A binder at this site has to hold a stretch of loop and the helices beside it, where aliphatic side chains alternate with histidines, amides and exposed backbone. The chemical problem is to cover the nonpolar surface without leaving the polar groups short of partners. The target is an HAD-IA family hydrolase from Actinomycetota, possibly a single domain of it, and the binder is a nanobody. All structures and outcomes here are computed, and none is confirmed by experiment.

Target sequence: MQPPGAAPGAPHLGPPAAGPEEPAPPGRLAAVVFDFDGLLMDTESTLVEDWRNEWAFHGLRLDVDTDFWPGHGGNVTEHRLDRLAALVGPGFDRAASHARFLAHRRELHRSLGLRPGIGDWLNEARALGLRCAIASSSPLPWVRQHLTRVGAFGLFDVVATGDEVTEPKPDPAVYRLALHRLGLPAARTVAVEDTPHGVAAAHRAGMATIAIPNPFVDAAKVAAADLTLPSAAHLSLPQAVAHLENRAGPQLPGPARA

Starting nanobody: QVQLVESGGGLVQPGGSLRLSCAASGITISDKNAGWYRQAPGKQRELVARSFPDGEPYYADSVKGRFTISRDNDKSTVYLQMNSLKPEDTAVYYCNIIDIDPRRGPIDDSWGQGTQVTVSS

Predicted complex (target, then binder):
């Protein structure tokens, strides 16, 4: 492990060694930093299905706009249980409902895999010599459990999680932690995100972004990303990387250079 | 202008086969991503298969082992061979070509008008 502040391959205590004769190409990426929830795995759809199952247990149909999204982003389990209790009326057993929800969630997650194309991107990153990292607002045990189940946890050199930082996305803290552990400047990295808050967090950390919205995020809401894709199966990772490395930034220049 | 025209859809019995074709004009496809999507009534459009210029094709889990995407770059044509068809494969199938020239700014998609595939007895 290289100590903080030391240049790779050179002792920090002596004068800096002369650099290589050829400078590194500008904008060359060295790492990809992935969000987890809704990006590597579709944990948003499973959450909606878990609550649909609870509504259906009582002969009800979940109206996602009325019953699910109000209050999403906080401690929403109690809010949703309150909503269900009001719809069911007397005799609603709150503890039984929550236990059934957790059992259904466990069942859905037994077969939850990586989102389309993500496995290919992880293999392609290795083939390109890019390091892979995670920056997640979720706690480490959640991330580790899901990725271990599919044999993918070991593919990530660095994992930064929400239980290690004080502020959630859109605060950049979790991305800055990932960058620190990678030992890379933000300009040599790209974040892959599914939400506007995640894109904002990565941008505030100085990183380029690829947005792959989850099924509940309108693509227009992540238009601030440097590249927006409907899935990781839309482009290969080398194609996405080449696009980012060759673009002039958010404002496209006119045809001034041949 | 880029035009994509799908053909080869139709009515077929379960267990049968169809081959879809997508003829692309106004674009060369040798360095492009080519894909097939489908949309069943009342459902969202889903990616079925994608061919990349380099590397292995992508297939949705629901069709893996039964469907094969291929291309003929000289004819600017993309194919989807569909075997062991099931009623749940009934959908309108759309061809998609992605222009990926990184020097030209944002990546652009082209879509066909679709061809109906119906699997029923």
């Amino acid at each position: 492990m290289q100590p903080p502040g030391a240049a790779p391959g050179a002792p920090h205590l002596g004068p800096p060694a002369a650099g290589p004769e050829e400078p590194a190409p500008p904008g060359r990426l060295a790492a990809v930093v992935f969000d987890f929830d809704g990006l590597l795995m579709d944990t948003e759809s499973t959450l909606v299905e878990d609550w649909r199952n609870e509504w259906a247990f009582h002969g009800l149909r979940l109206d996602v706009d009325t019953d699910f999204w109000p209050g999403h982003g906080g401690n929403v389990t109690e809010h949703r249980l309150d909503r269900l209790a009001a719809l069911v009326g007397p005799g609603f057993d709150r503890a039984a409902s929550h236990a059934r929800f957790l059992a259904h969630r466990r069942e859905l997650h037994r077969s939850l895999g990586l989102r389309p194309g993500i496995g290919d991107w992880l293999n392609e990153a290795r083939a390109l010599g890019l390091r892979c990292a995670i920056a997640s607002s979720s706690p480490l045990p959640w991330v580790r459990q899901h990725l271990t189940r599919v044999g993918a946890f070991g593919l990530f050199d660095v994992v930064a999680t929400g239980d290690e930082v004080t502020e959630p996305k859109p605060d950049p803290a979790v991305y800055r932690l990932a960058l620190h552990r990678l030992g890379l400047p933000a300009a040599r990295t790209v974040a892959v995100e599914d939400t506007p808050h995640g894109v904002a967090a990565a941008h505030r950390a100085g990183m380029a972004t690829i947005a792959i919205p989850n099924p509940f995020v309108d693509a227009a809401k992540v238009a601030a990303a440097d590249l927006t894709l409907p899935s990781a199966a839309h482009l290969s990772l080398p194609q996405a990387v080449a696009h980012l490395e060759n673009r002039a930034g958010p404002q496209l220049p006119g045809p001034a250079r041949a | 202008q880029v035009q994509l025209v799908e053909s080869g859809g139709g009515l077929v019995q379960p267990g049968g086969s169809l081959r879809l074709s997508c003829a692309a004009s106004g674009i060369t496809i040798s360095d492009k991503n080519a894909g097939w999507y489908r949309q069943a009534p009342g459902k969202q459009r889903e990616l079925v298969a994608r061919s990349f210029p380099d590397g292995e094709p992508y297939y949705a889990d629901s069709v893996k082992g039964r469907f094969t995407i291929s291309r003929d770059n000289d004819k600017s044509t993309v194919y989807l061979q569909m075997n062991s068809l099931k009623p749940e494969d009934t959908a309108v199938y759309y061809c998609n070509i992605i222009d990926i020239d990184p020097r030209r700014g944002p990546i652009d998609d082209s879509w066909g008008q679709g061809t109906q595939v119906t699997v029923s007895s």

Numbering is sequential along each chain and follows no antibody scheme. The starting model centres on the target loop from Ala233 to Ser236, which the nanobody meets with Asn33 in CDR1, with Arg50, Phe52 and Tyr58 in CDR2, and with Ile98, Ile107 and Asp109 in CDR3. Its Asn33 and Ile100 reach the target's helical Gln239. Every substitution is made in the nanobody, on the running best, which is at first the starting design.

The way I see it, the first trial, Y58I with P102Y, is a large loss for predicted binding. Tyr58 rests against the target's Pro116 and Ala233, while Pro102 in CDR3 only grazes its Ala242, His243 and Asn246. The variant has no reliable pose, so its contacts are unknown. Isoleucine may lack the reach of the ring, or the loop may need the rigidity of proline.

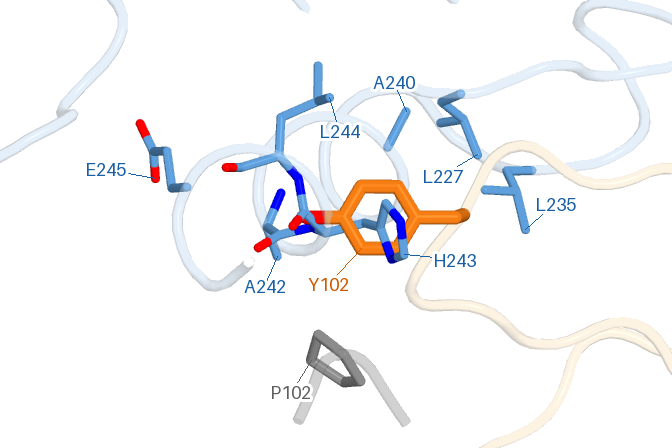
P102Y laid onto the earlier pose near target Ala242 and His243, with the old side chain gray, the new one orange and target residues blue. Throughout, dashed lines are the polar contacts of just the one model drawn; the discussion ignores those that don't recur across predictions.

Once Y58N and P102T are introduced in the second trial, the binder is predicted to bind far more loosely. Smaller polar residues at the same two positions also leave the model unable to place the nanobody. Tyrosine's bulk at 102 therefore cannot account for both results, whereas both variants give up the ring at 58 and the proline.

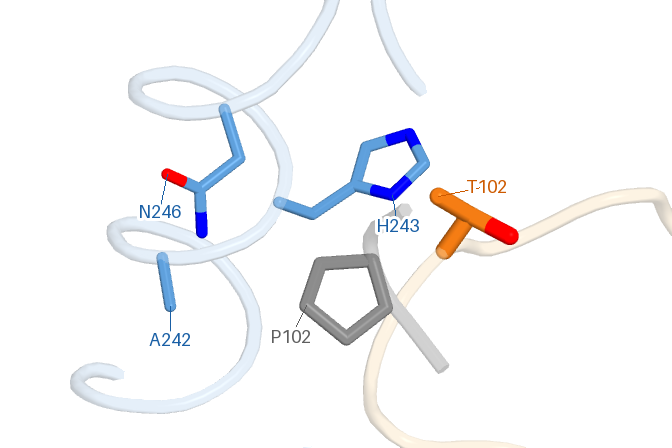
P102T laid onto the earlier pose, beside target Ala242, His243 and Asn246.

With R50H and I98M, the third trial, the binder is expected to bind much less tightly. Arg50 hydrogen-bonds to the backbone of the target's Ala233 and lies against its His234, which Ile98 also touches. No convincing complex forms. Histidine is probably too short to reach that backbone, although the more flexible methionine could also contribute.

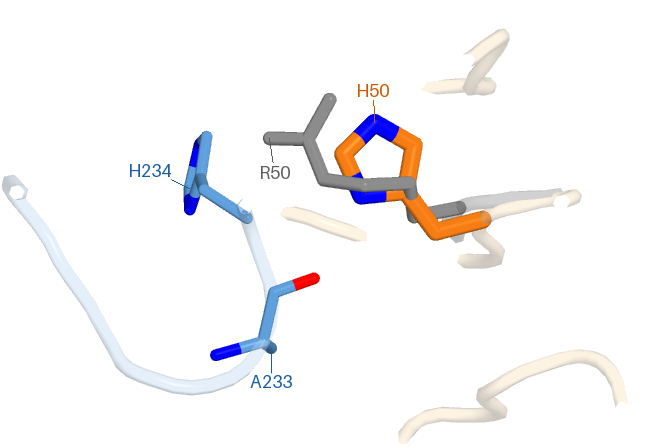
R50H with target Ala233 and His234.

In the fourth trial, I read I98H with I107Q as a large predicted loss. The two CDR3 isoleucines cover the target's His234 and Leu235, respectively, and their replacements yield no dependable pose. Polar groups are costly to bury without partners, which may matter especially against a leucine.

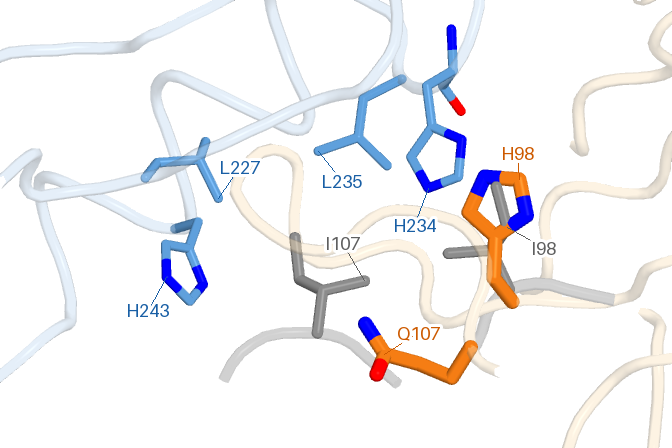
I107Q and I98H laid onto the earlier pose, with target Leu227, His234, Leu235 and His243.

When the fifth trial introduces N33H and Y58I, modelled binding becomes far looser. The amide of Asn33 bridges the target's His234 backbone and Gln239 through hydrogen bonds, a geometry that an imidazole may not reproduce. However, the variant cannot be placed with confidence, and Y58I also featured in the first trial, so the histidine is not necessarily responsible.

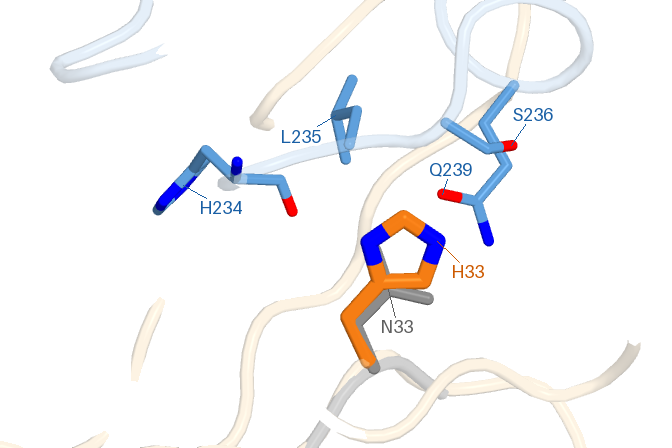
N33H laid onto the earlier pose, near target His234, Leu235, Ser236 and Gln239.

With Y58L and I98L, the sixth trial, much weaker binding is expected, again without a settled pose. Both positions stay hydrophobic, so nonpolar character alone appears insufficient. Shape may matter, either that of the flat ring against the target's Pro116 and Ala233 or that of the β-branched chain against its His234.

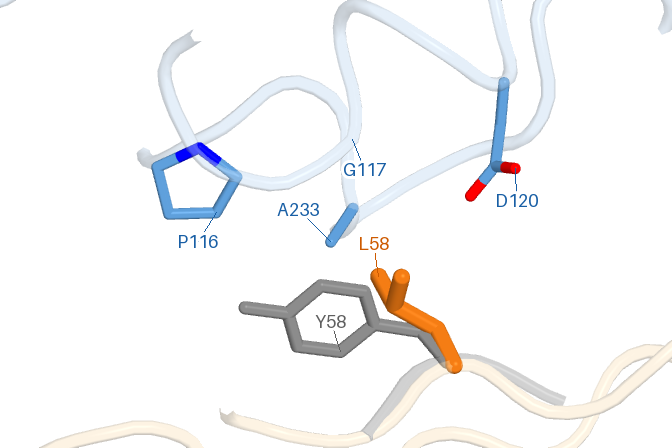
Y58L laid onto the earlier pose, beside target Pro116, Gly117, Asp120 and Ala233.

I take the seventh trial, P102L with D109N, as a loss for predicted binding. Leu102 makes more contact than the proline, packing against the target's Ala242 and forming a backbone hydrogen bond to its Asn246. Meanwhile, Asp109's hydrogen bond to the target's His234 dwindles to a faint touch from Asn109. A carboxylate is a stronger acceptor than an amide, and its removal plausibly outweighs the new contacts.

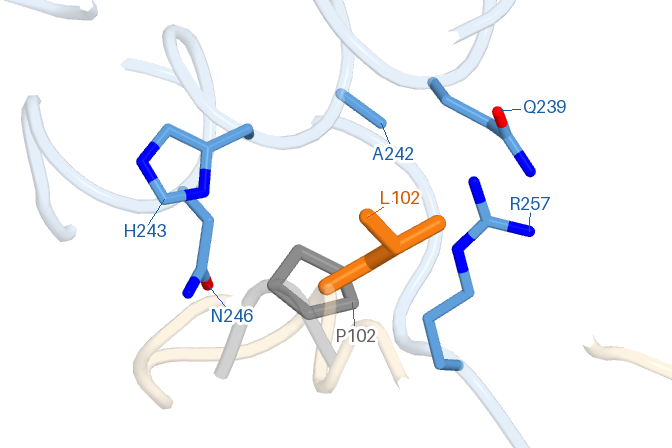
P102L with target Gln239, Ala242, His243, Asn246 and Arg257.

Once R50N and D109Q are made in the eighth trial, the binder is predicted to hold the target far more loosely, and no credible pose remains. The substitutions replace two charged partners of the target's Ala233 and His234 with neutral amides. Asparagine lacks arginine's reach and glutamine lacks aspartate's charge, but their effects cannot be separated. The starting design is still the running best.

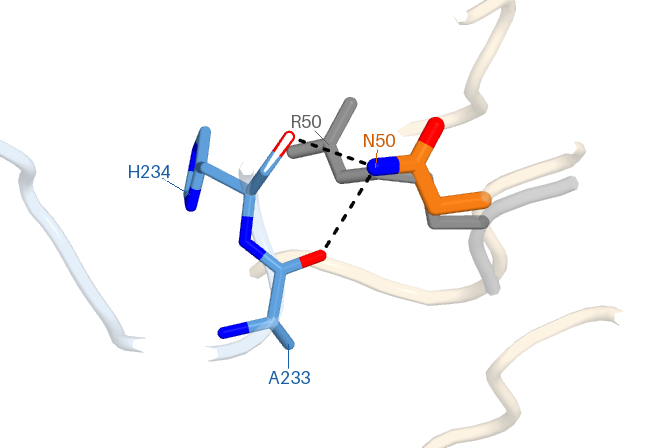
R50N with target Ala233 and His234.

With I107L and D109E, the ninth trial, the binder is expected to bind more tightly. Leu107 packs against the target's Leu235, as the isoleucine does, and Glu109 keeps the hydrogen bond to its His234. Since the partners are unchanged, the contacts do not explain the gain, though a longer acid or differently branched chain may fit more comfortably. Both substitutions are carried forward in the new running best.

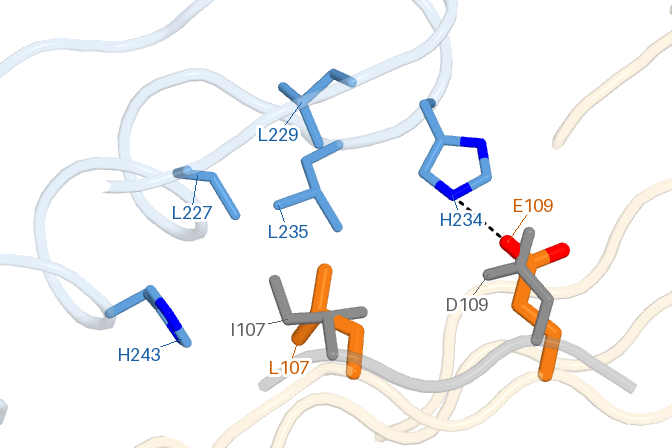
I107L and D109E with target Leu227, Leu229, His234, Leu235 and His243.

To my mind, the tenth trial, Y58H with I100F, is a gain for predicted binding. His58 keeps a ring against the target's Ala233 and trades the Pro116 contact for a hydrogen bond to the helical Asp120. Phe100 retains the contacts that Ile100 now makes with the target's Leu235 and Gln239, and its broader surface also reaches His243. The pose shifts, allowing the backbone of the nanobody's Pro102 to hydrogen-bond to His243 and its Pro106 to meet the target's Leu227 on a strand. Either substitution could drive the improvement, and both pass into the running best.

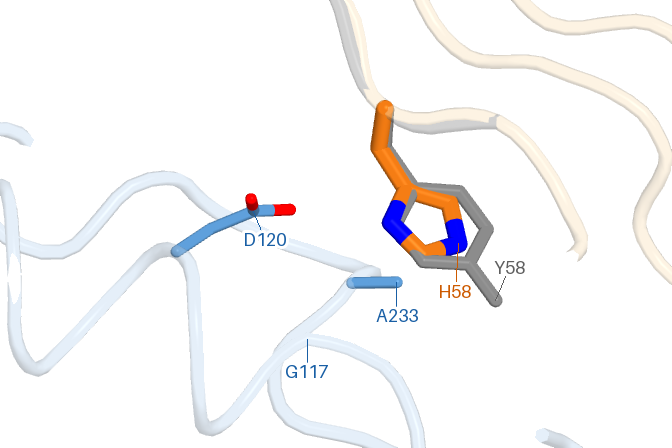
Y58H, with the old binder laid onto the new pose, beside target Gly117, Asp120 and Ala233.

After N33F and P106I are introduced in the eleventh trial, predicted binding is far looser and the nanobody's position becomes uncertain. A phenyl ring cannot supply Asn33's hydrogen bonds to the target's His234 backbone and Gln239. Isoleucine preserves the nonpolar character of Pro106, which lies against the target's Leu227 and Leu235, but removes a backbone constraint that may shape CDR3.

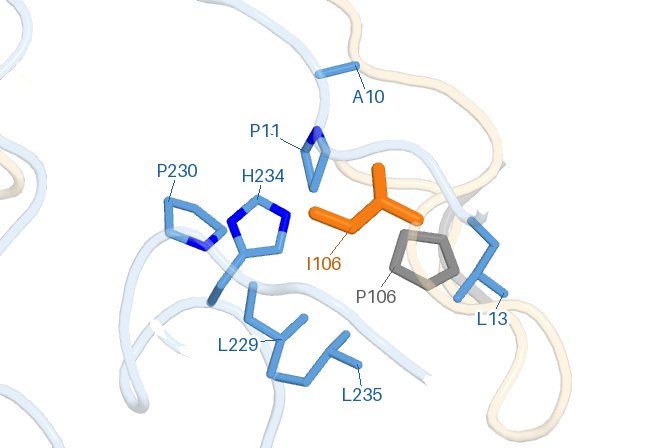
P106I laid onto the earlier pose, with target residues including Pro11, Leu13, Leu229 and Leu235.

With F52R and I98V, the twelfth trial, the binder is expected to bind much less tightly, and it finds no reliable pose. Phe52 covers the target's Leu235 and Ser236, so arginine brings a charge to a partly nonpolar patch. Valine keeps the β-branch of Ile98 but offers less surface to the target's His234. Either change could loosen the hold on this loop.

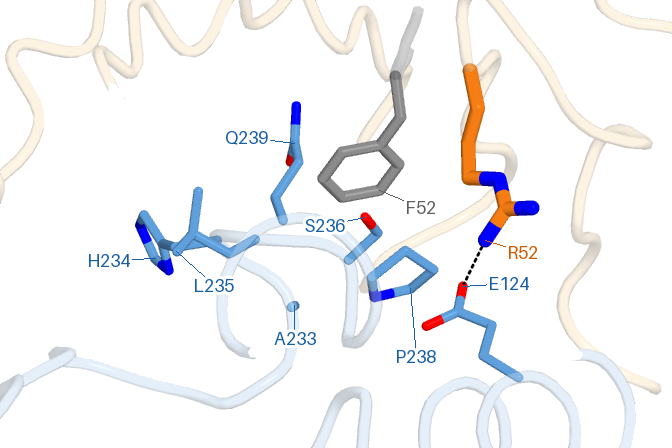
F52R with target residues including His234, Leu235, Ser236 and Gln239.

I regard the thirteenth trial, D101G with R104K, as a predicted loss. Both CDR3 residues are peripheral, with Asp101 brushing the target's His243 and Arg104 its Leu13 and His243. Gly101 makes no lasting contact, and Lys104 only skims His243 and Arg257. The pose also shifts, and the backbone hydrogen bonds from the nanobody's Pro102 and Gly105 to His243 disappear. Residues that hardly touch the target may thus support the loop conformation that presents its backbone.

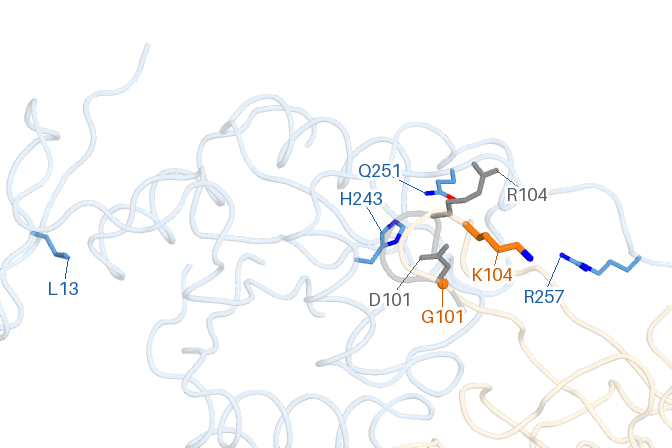
R104K and D101G with target Leu13, His243, Gln251 and Arg257.

Once F52N and F100D are in place in the fourteenth trial, the binder is modelled as binding far more loosely, with no trustworthy complex. Both phenylalanines contact the target's Leu235, and Phe100 also covers its Gln239 and His243. Small polar replacements would probably uncover this surface and put an acid beside the leucine.

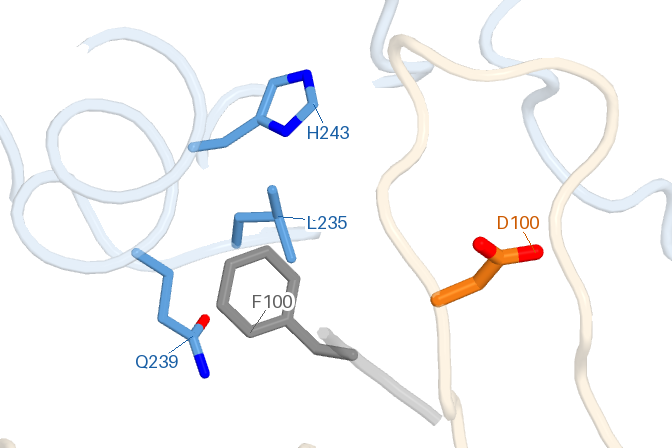
F100D laid onto the earlier pose, with target Leu235, Gln239 and His243.

With F100Y and E109D, the fifteenth trial, the binder is expected to bind much less tightly, and its pose is unresolved. The added hydroxyl may fit poorly where Phe100 meets the target's Leu235, Gln239 and His243. Aspartate at 109 hydrogen-bonds to the target's His234 in the starting design, which casts suspicion on the tyrosine, but the shifted pose may need Glu109's extra length to both bond to and pack against that histidine.

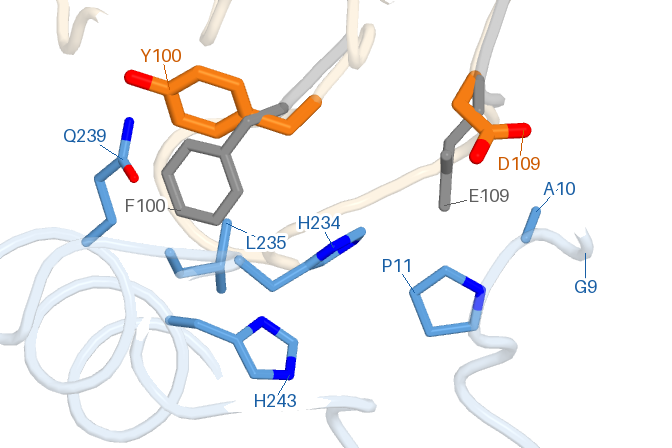
F100Y and E109D laid onto the earlier pose, with target residues including His234, Leu235, Gln239 and His243.

As I see it, the sixteenth trial, R50E with E109G, is a large loss for predicted binding, and the model offers no firm placement. Glutamate cannot donate Arg50's hydrogen bond to the backbone of the target's Ala233, and glycine removes the acid that engages its His234. The same pair of polar contacts is at stake as in the eighth trial.

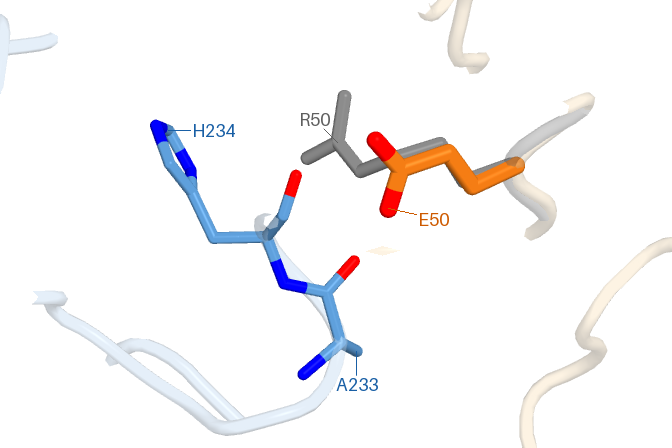
R50E laid onto the earlier pose, with target Ala233 and His234.

The best design overall is that of the tenth trial, carrying Y58H, I100F, I107L and D109E. It is predicted to bind far better than the starting nanobody, although its modelled interface is only moderately confident.

Final nanobody: QVQLVESGGGLVQPGGSLRLSCAASGITISDKNAGWYRQAPGKQRELVARSFPDGEPHYADSVKGRFTISRDNDKSTVYLQMNSLKPEDTAVYYCNIIDFDPRRGPLDESWGQGTQVTVSS

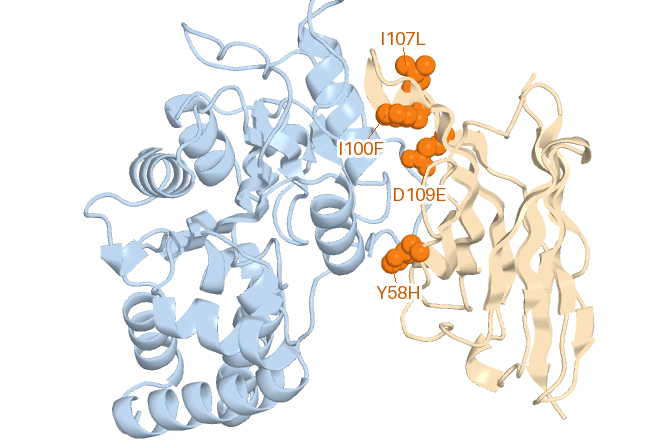
The whole final complex, with the target pale blue, the binder pale orange and the side chains that differ from the start as orange spheres.

Because the substitutions come in pairs, preferences at single positions remain inferences. The predictions favor a binder that surrounds the target's His234 and Leu235. Around the histidine, they favor a small amide at nanobody position 33, a long hydrogen-bond donor such as arginine at 50, isoleucine at 98 and an acid at 109, preferably glutamate in the company of Leu107. Around the leucine, they favor nonpolar cover from Phe52, Phe100, Pro106 and Leu107. At the margins, they favor a ring at 58, ideally a histidine able to bond to the target's Asp120, and a CDR3 that keeps Asp101, Pro102 and Arg104 and presents its backbone to the target's His243. They disfavor polar or charged side chains against Leu235, loss of the charge at 50 or 109, non-aromatic residues at 58, and replacements of Asn33, Ile98 or the CDR3 prolines, even apparently conservative ones.